Designing a minibinder against a Halopelagius DUF7344 domain

A loop tryptophan is the most distinctive residue at this site on the DUF7344 domain-containing protein from Halopelagius. Beside it runs a helical stretch bearing adjacent histidines and a mix of charged and small side chains.

Target sequence: MAVPTQRITEELISPADLTEDEYYRLLSDERRRIVLQTLTDLELPLSVSELAREVAERETESDAGASVPEIRSVETDLHHVHLPLLDDHGIVEYDWQANHIRRS

Starting binder, 93 residues: MIERFYRLFAGFVYDLELFRDLSESMDFGDRDKVRGMKRSHRFLRRSYDEMARILRRAGISDEERDRLLREIDEKNRLARRIYREWLRRRRAQ

Co-folded model of the target and the binder:
Amino acid sequence: MAVPTQRITEELISPADLTEDEYYRLLSDERRRIVLQTLTDLELPLSVSELAREVAERETESDAGASVPEIRSVETDLHHVHLPLLDDHGIVEYDWQANHIRRS
Amino acid sequence: MIERFYRLFAGFVYDLELFRDLSESMDFGDRDKVRGMKRSHRFLRRSYDEMARILRRAGISDEERDRLLREIDEKNRLARRIYREWLRRRRAQ
């Protein structure tokens, strides 16, 4: 399932704050696109674990829902890769110590 | 003071567990994951330094301080070992 890239960009990312290369890079990763869409759909603040569960549910093809290993895989990537990157660009505020995401 | 230590310690343990998971599932061609490994290692070191600083200044017994320092030292050594092994595997690519 494809995530609508243009709507995510307009709602979360101010055009004046990013170079074209930064914009491309942020949207180049399939999981990160799902993360951005999920963040537009949910109310903040969220814990990393809550976000990971929701992203994993959106990624899974199973009618039984996302498995524990799938959620853990997303949680790992969020914590170490995606949330820090989004925080660097001012898209969210990520508290590494408390593992919470706030609106920028 | 000691309450802040325990909050940092809970986060440190969590971060270390996910750090190990990331290192084991790493795609070395993924620049964002490589950057994430380096950033996470740096952050684990900063967290260790802050916890150690708190313990040295906390109004707790020498015995409790030393026990907690040994606990975080062990975890810090694990973090460093994970990172060294990851670097070795990356060079072998």

The binder's first helix lies along target Arg72, Glu75, Thr76, His79 and His80, while its second reaches Val81, Pro84, Asp88 and Trp96. Every structure and binding effect described here is a computational prediction, not a measurement. Each candidate carries mutations in the binder and is compared with the baseline, the best design up to that point.

1. When D21Q is modeled, the complex is destabilized. Binder Asp21, in the first helix, forms a salt bridge with target Arg72 and rests against Thr76. Glutamine can hydrogen-bond but has no charge, and the candidate finds no reliable docking position. The lost charge pairing is the likely cause, and the starting design remains the baseline.

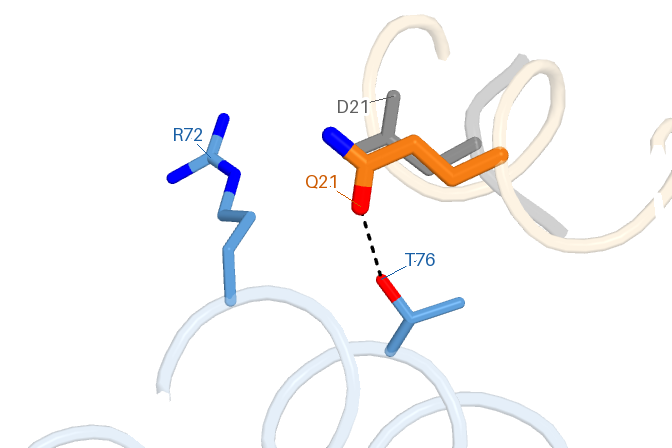
D21Q beside target Arg72 and Thr76, with the old side chain gray, the new one orange and target residues blue. Dashes in these pictures mark polar contacts in a single prediction; some don't hold up in repeat predictions, and the text doesn't count them.

2. For predicted binding, L18R/D32S is very harmful. Binder Leu18 sits in the first helix among target Arg72, Glu75, Thr76, His79 and His80. Binder Asp32, in the second, pairs with target Arg25 and Arg32 and touches Val81. The mutations put a positive charge near Arg72 and remove a negative one from the other arginines. Either could explain the uncertain docking, and both are dropped.

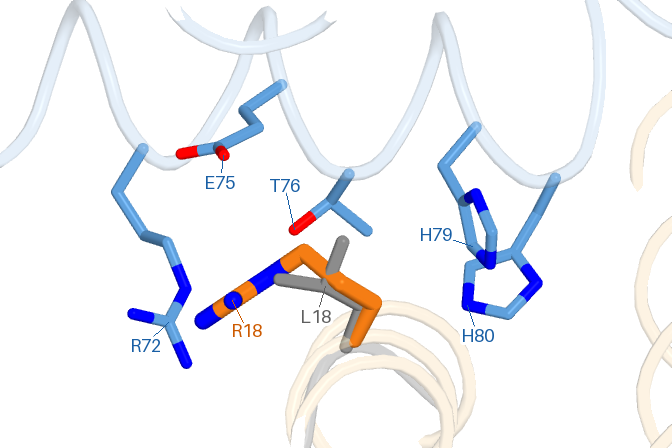
L18R laid onto the earlier design's pose, with target Arg72, Glu75, Thr76, His79 and His80.

3. Following L18F/D32P, the target is expected to be bound far more weakly than by the baseline. Again the binder has no well-defined placement. Phenylalanine adds bulk at position 18, while proline removes the Asp32 salt bridges and may distort the second helix. The effects cannot be separated, and neither mutation is kept.

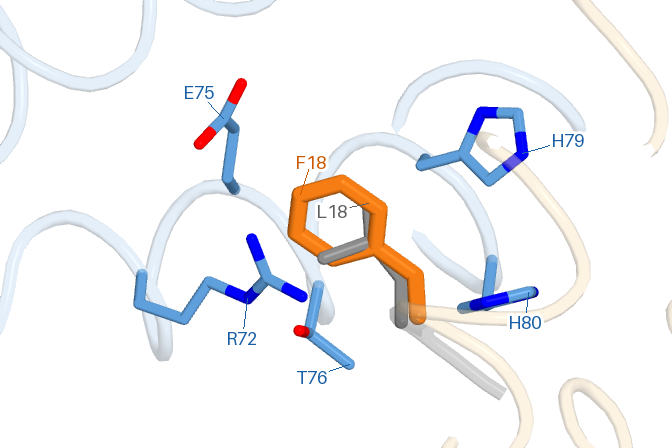
L18F among target Arg72, Glu75, Thr76, His79 and His80.

4. With R39P, the modeled complex loses stability. Binder Arg39, in the second helix, lies against target Pro84 and Trp96 and forms a salt bridge with Asp88. Proline has neither the reach nor the charge for this, and it interrupts helical hydrogen bonding, which may be why no dependable pose emerges. Arg39 stays.

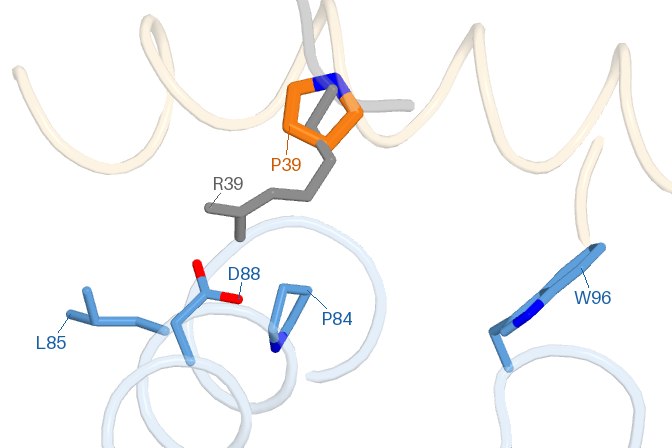
R39P near target Pro84, Leu85, Asp88 and Trp96.

5. F19Y is predicted to be strongly beneficial. Binder Phe19, in the first helix, makes a backbone hydrogen bond to target His80, whereas Tyr19 only grazes that residue. Binder Asp21 gains packing against Arg72, but Leu18 loses its contacts with Thr76 and His80. These shifts do not explain so large a gain from an added hydroxyl. The candidate becomes the baseline.

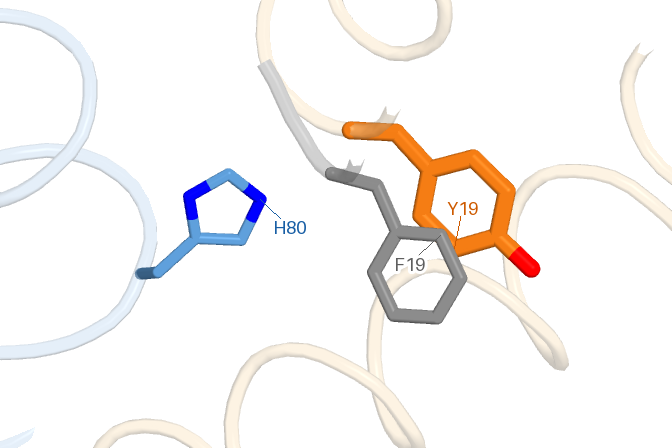
F19Y next to target His80.

6. After S40W, the binder is expected to hold the target much less well. Binder Ser40, in the second helix, hydrogen-bonds to target His80. Tryptophan trades that bond for packing against His79, His80 and Trp96. Meanwhile binder Asp15 and Arg39 lose their contacts with Trp96, and Leu18 moves from Arg72 toward Thr76. In these surroundings the large ring seems to displace its neighbors, and it is not adopted.

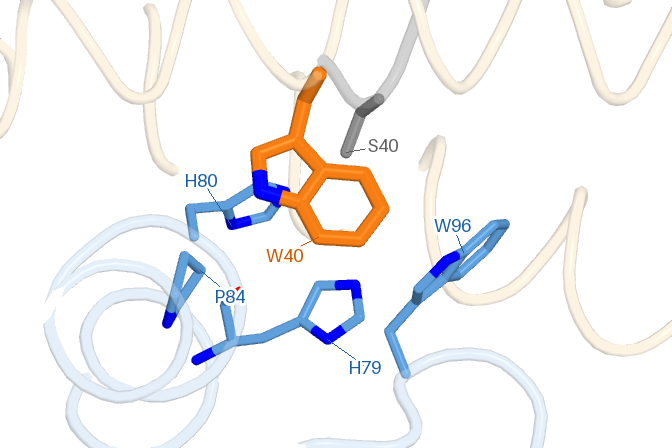
S40W with target His79, His80, Pro84 and Trp96.

7. Modeling V34I gives a less stable complex. Position 34 is in the binder's second helix, and neither valine nor isoleucine makes a lasting contact with the target. The interface therefore offers no explanation, though the extra carbon might disturb the binder's own packing. Val34 is retained.

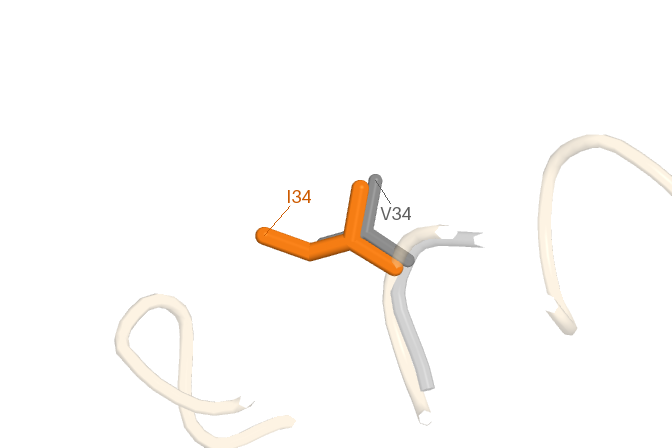
V34I, with no target residue close enough to be drawn.

8. For computed binding, G36A/S40W is inconsequential. Binder Gly36 hardly reaches target His80, but alanine packs against it. Trp40, a helical turn away, again meets His79, His80 and Trp96, and now hydrogen-bonds to the His80 backbone. Binder Asp15 exchanges its bond to Trp96 for one to His80, while Glu17 and Asp21 lose contacts with Arg72. Compared with S40W alone, alanine offsets the penalty, perhaps by seating the ring differently. The baseline is unchanged.

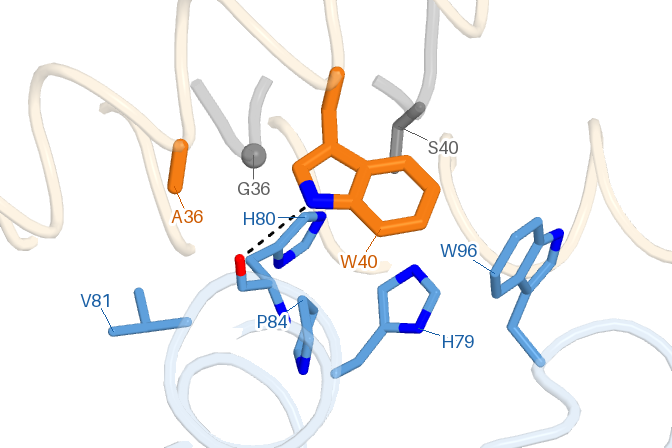
G36A/S40W with target His79, His80, Val81, Pro84 and Trp96.

9. Following D15S/F43V, the target is predicted to be bound better than by the baseline. Binder Asp15, in the first helix, hydrogen-bonds to target His79 and Trp96. Serine keeps the His79 bond, packs against both rings and adds a backbone bond to His80. In the second helix, Val43 keeps phenylalanine's contact with Trp96 but not with Gln97. Smaller side chains may let the helices settle closer, since binder Tyr14 now reaches His79 and Leu18 regains Thr76. Neither mutation can be credited alone, and both are carried forward.

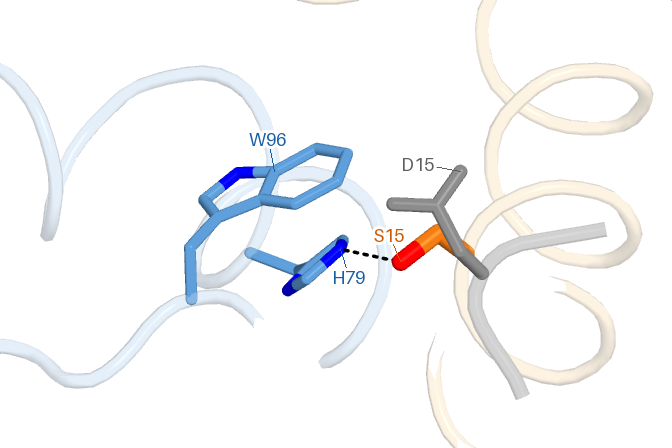
D15S beside target His79 and Trp96.

10. In the model, L18V/R35L severely destabilizes the complex. Valine shortens the side chain that lies against target Arg72, Glu75, Thr76 and His79. Leucine removes binder Arg35, in the second helix, from an apparently repulsive position near target Arg25, but leaves a hydrophobic group in charged surroundings. No convincing pose remains to show which matters more, and the pair is discarded.

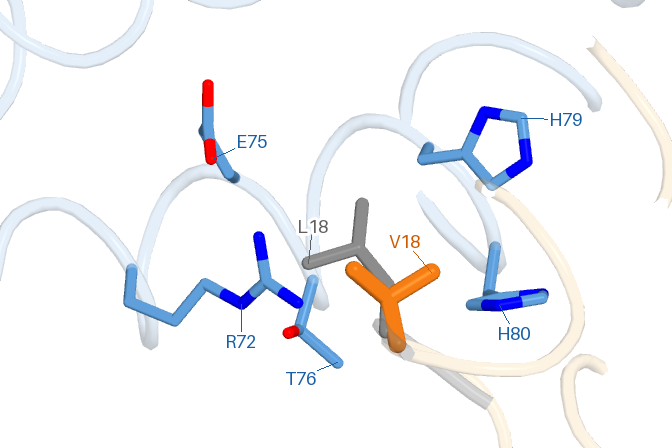
L18V among target Arg72, Glu75, Thr76, His79 and His80.

11. Y14D is computed to be very harmful to binding. Binder Tyr14, in the first helix, hydrogen-bonds to target Glu75 and packs against Glu75, His79 and Asn99. Aspartate only brushes Asn99, and binder Asp32 also loses its salt bridge to Arg25. Removing the ring's broad surface while placing an acid near Glu75 plausibly accounts for the loss. Tyr14 stays.

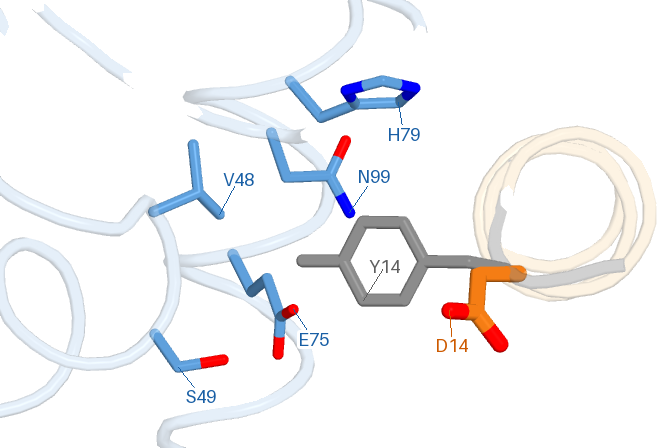
Y14D with target Val48, Ser49, Glu75, His79 and Asn99.

12. With L18F/L44F, the target should be bound about as well as by the baseline, according to the prediction. Phe18 keeps leucine's contacts with target Arg72, Glu75 and Thr76 but loses His79. In the second helix, Leu44 packs against Trp96, whereas Phe44 only skims it and His80. Phenylalanine is thus tolerable at 18 here, which casts suspicion on D32P in candidate 3, although the baseline has since changed. Neither mutation is taken up.

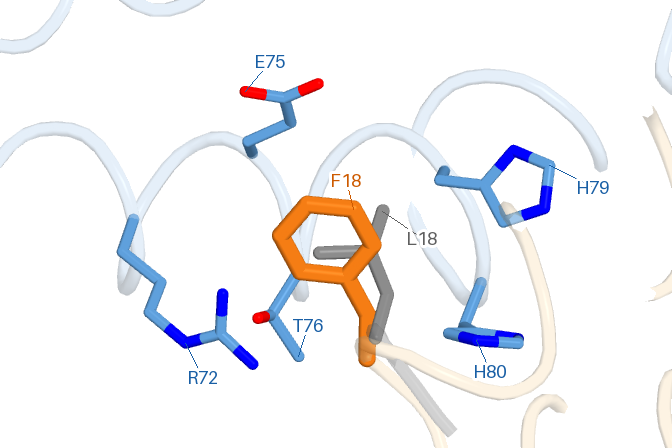
L18F with target Arg72, Glu75, Thr76, His79 and His80.

13. When V43Y/R57E is modeled, the complex is essentially unaffected. Binder Tyr43 packs against target Trp96 just as valine does, and position 57, farther along the second helix, has no persistent target contact with either charge. Binder Arg39 gains a hydrogen bond to the Pro84 backbone, while Tyr14 leaves His79. Position 43 apparently accepts a ring as well as a small side chain. The baseline stands.

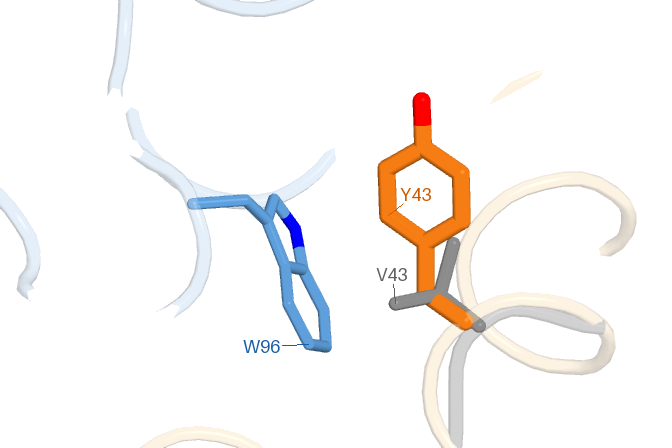
V43Y against target Trp96.

14. S15T/L18V makes little difference to predicted binding. Binder Thr15 gives up serine's contacts with target His79, His80 and Trp96 and bonds to Asn99 instead. Val18 keeps leucine's partners and adds His80, while binder Tyr19 loses His80 and Ser40 gains a bond to His79. Valine can evidently serve at 18, so the loss in candidate 10 may owe more to R35L or to that particular pairing. The baseline is kept.

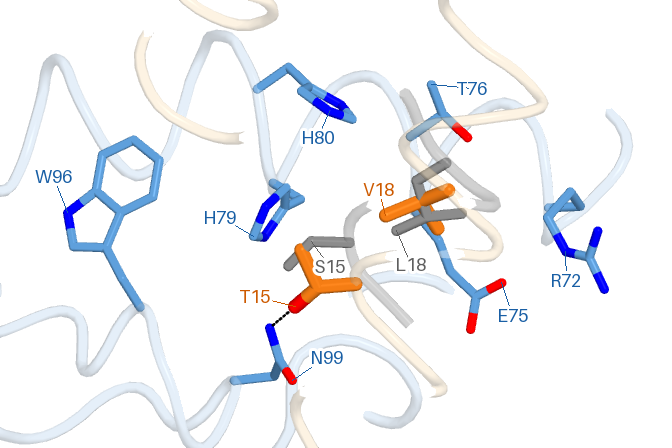
S15T/L18V with target Arg72, Glu75, Thr76, His79, His80, Trp96 and Asn99.

15. Following R35Y/L44H, expected binding matches the baseline. Binder Tyr35 removes the like-charge approach to target Arg25 and hydrogen-bonds to Asp88, while His44 takes over leucine's packing against Trp96. Binder Arg39 gains a salt bridge with Asp87, but Ser40 loses packing against His80. Arginine is thus replaceable at 35, at least by a residue with a polar tip. With no net gain, the mutations are set aside.

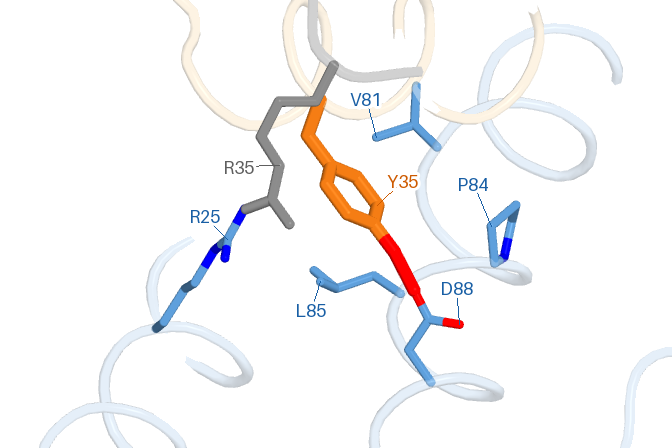
R35Y near target Arg25, Val81, Pro84, Leu85 and Asp88.

16. Modeling S40W/W86F yields a more stable complex. Binder Trp40 replaces serine's contacts at target His80 with packing across His79, His80, Pro84 and Trp96. Binder Ser47 also reaches Trp96, though Tyr14 and Ser15 lose packing against His79. Position 86, in the third helix, has no stable target contact before or after. Unlike in candidate 6, the ring now has the smaller Ser15 and Val43 for company, which may give it room, but an indirect effect of W86F cannot be excluded. This pair enters the baseline.

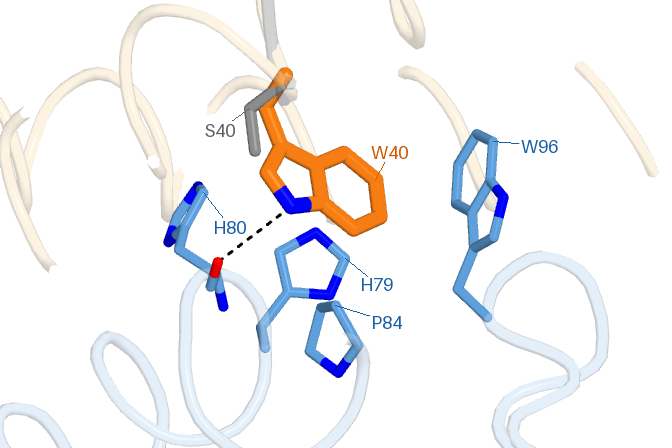
S40W among target His79, His80, Pro84 and Trp96.

17. For binding, L8R is predicted to be neutral. Binder Leu8, early in the first helix, rests against target Gln97, and arginine hydrogen-bonds to the same residue. A polar contact seems as good as a nonpolar one at this edge of the interface. Leu8 remains.

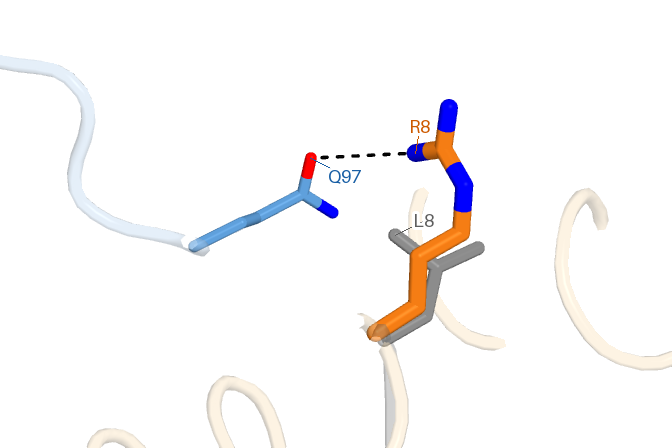
L8R beside target Gln97.

18. After L22A/D32V, the target is expected to be bound less well than by the baseline. Binder Leu22, in the first helix, packs against target Thr76 and His80, which alanine scarcely reaches. Val32 keeps the contact with Val81 and removes aspartate's like-charge approach to Asp29. Lost leucine packing is a plausible cause, but every candidate that replaces Asp32 also fares worse, so the blame cannot be assigned. Both mutations are rejected.

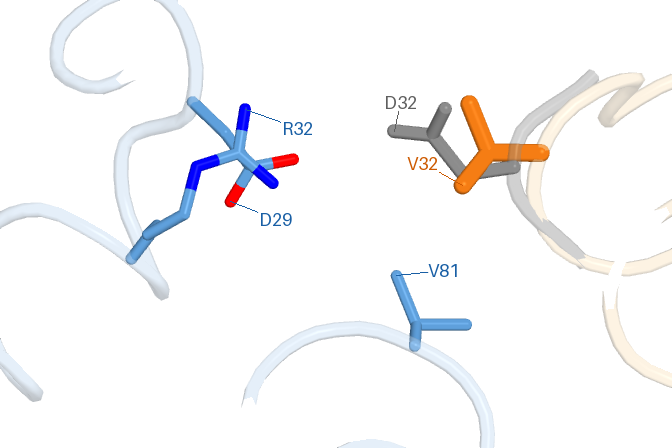
D32V with target Asp29, Arg32 and Val81.

The best design overall is candidate 16, carrying D15S/F19Y/S40W/F43V/W86F. It is predicted to bind far better than the starting design, with a confidently modeled interface.

Final sequence: MIERFYRLFAGFVYSLELYRDLSESMDFGDRDKVRGMKRWHRVLRRSYDEMARILRRAGISDEERDRLLREIDEKNRLARRIYREFLRRRRAQ

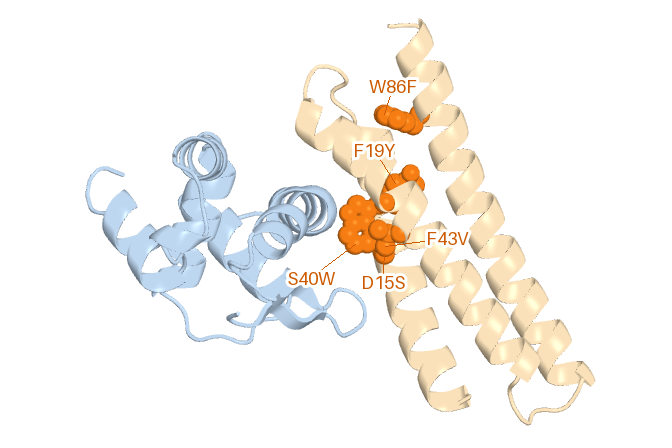
The whole final complex, with the target pale blue, the binder pale orange and side chains that differ from the start as orange spheres.

The predictions favor a binder that covers target His79, His80, Pro84 and Trp96 and pairs with the charges around them. In the binder's second helix, tryptophan at 40 spans that patch, but its value depends on context: it is favored alongside Ser15, Val43 and Phe86, and costly when added with Asp15, Gly36 and Phe43 in place. Position 43 needs only a side chain that can rest on Trp96. Arg39 supplies reach and charge toward target Asp88, and Lys33 pairs with Asp77.

In the binder's first helix, the models favor tyrosine at 14 against target Glu75, a small polar residue at 15 near His79, and acids at 17 and 21 facing Arg72. Position 18 suits a hydrophobic residue, with some latitude in size, and leucine is the safer choice at 22. Tyrosine is strongly preferred to phenylalanine at 19, for reasons the contacts do not reveal, while positions 8 and 44 appear permissive. The changes to avoid are an acid at 14, loss of the charge at 21, proline in the second helix and isoleucine at 34. Replacing Asp32 also calls for caution, although it is never tested alone.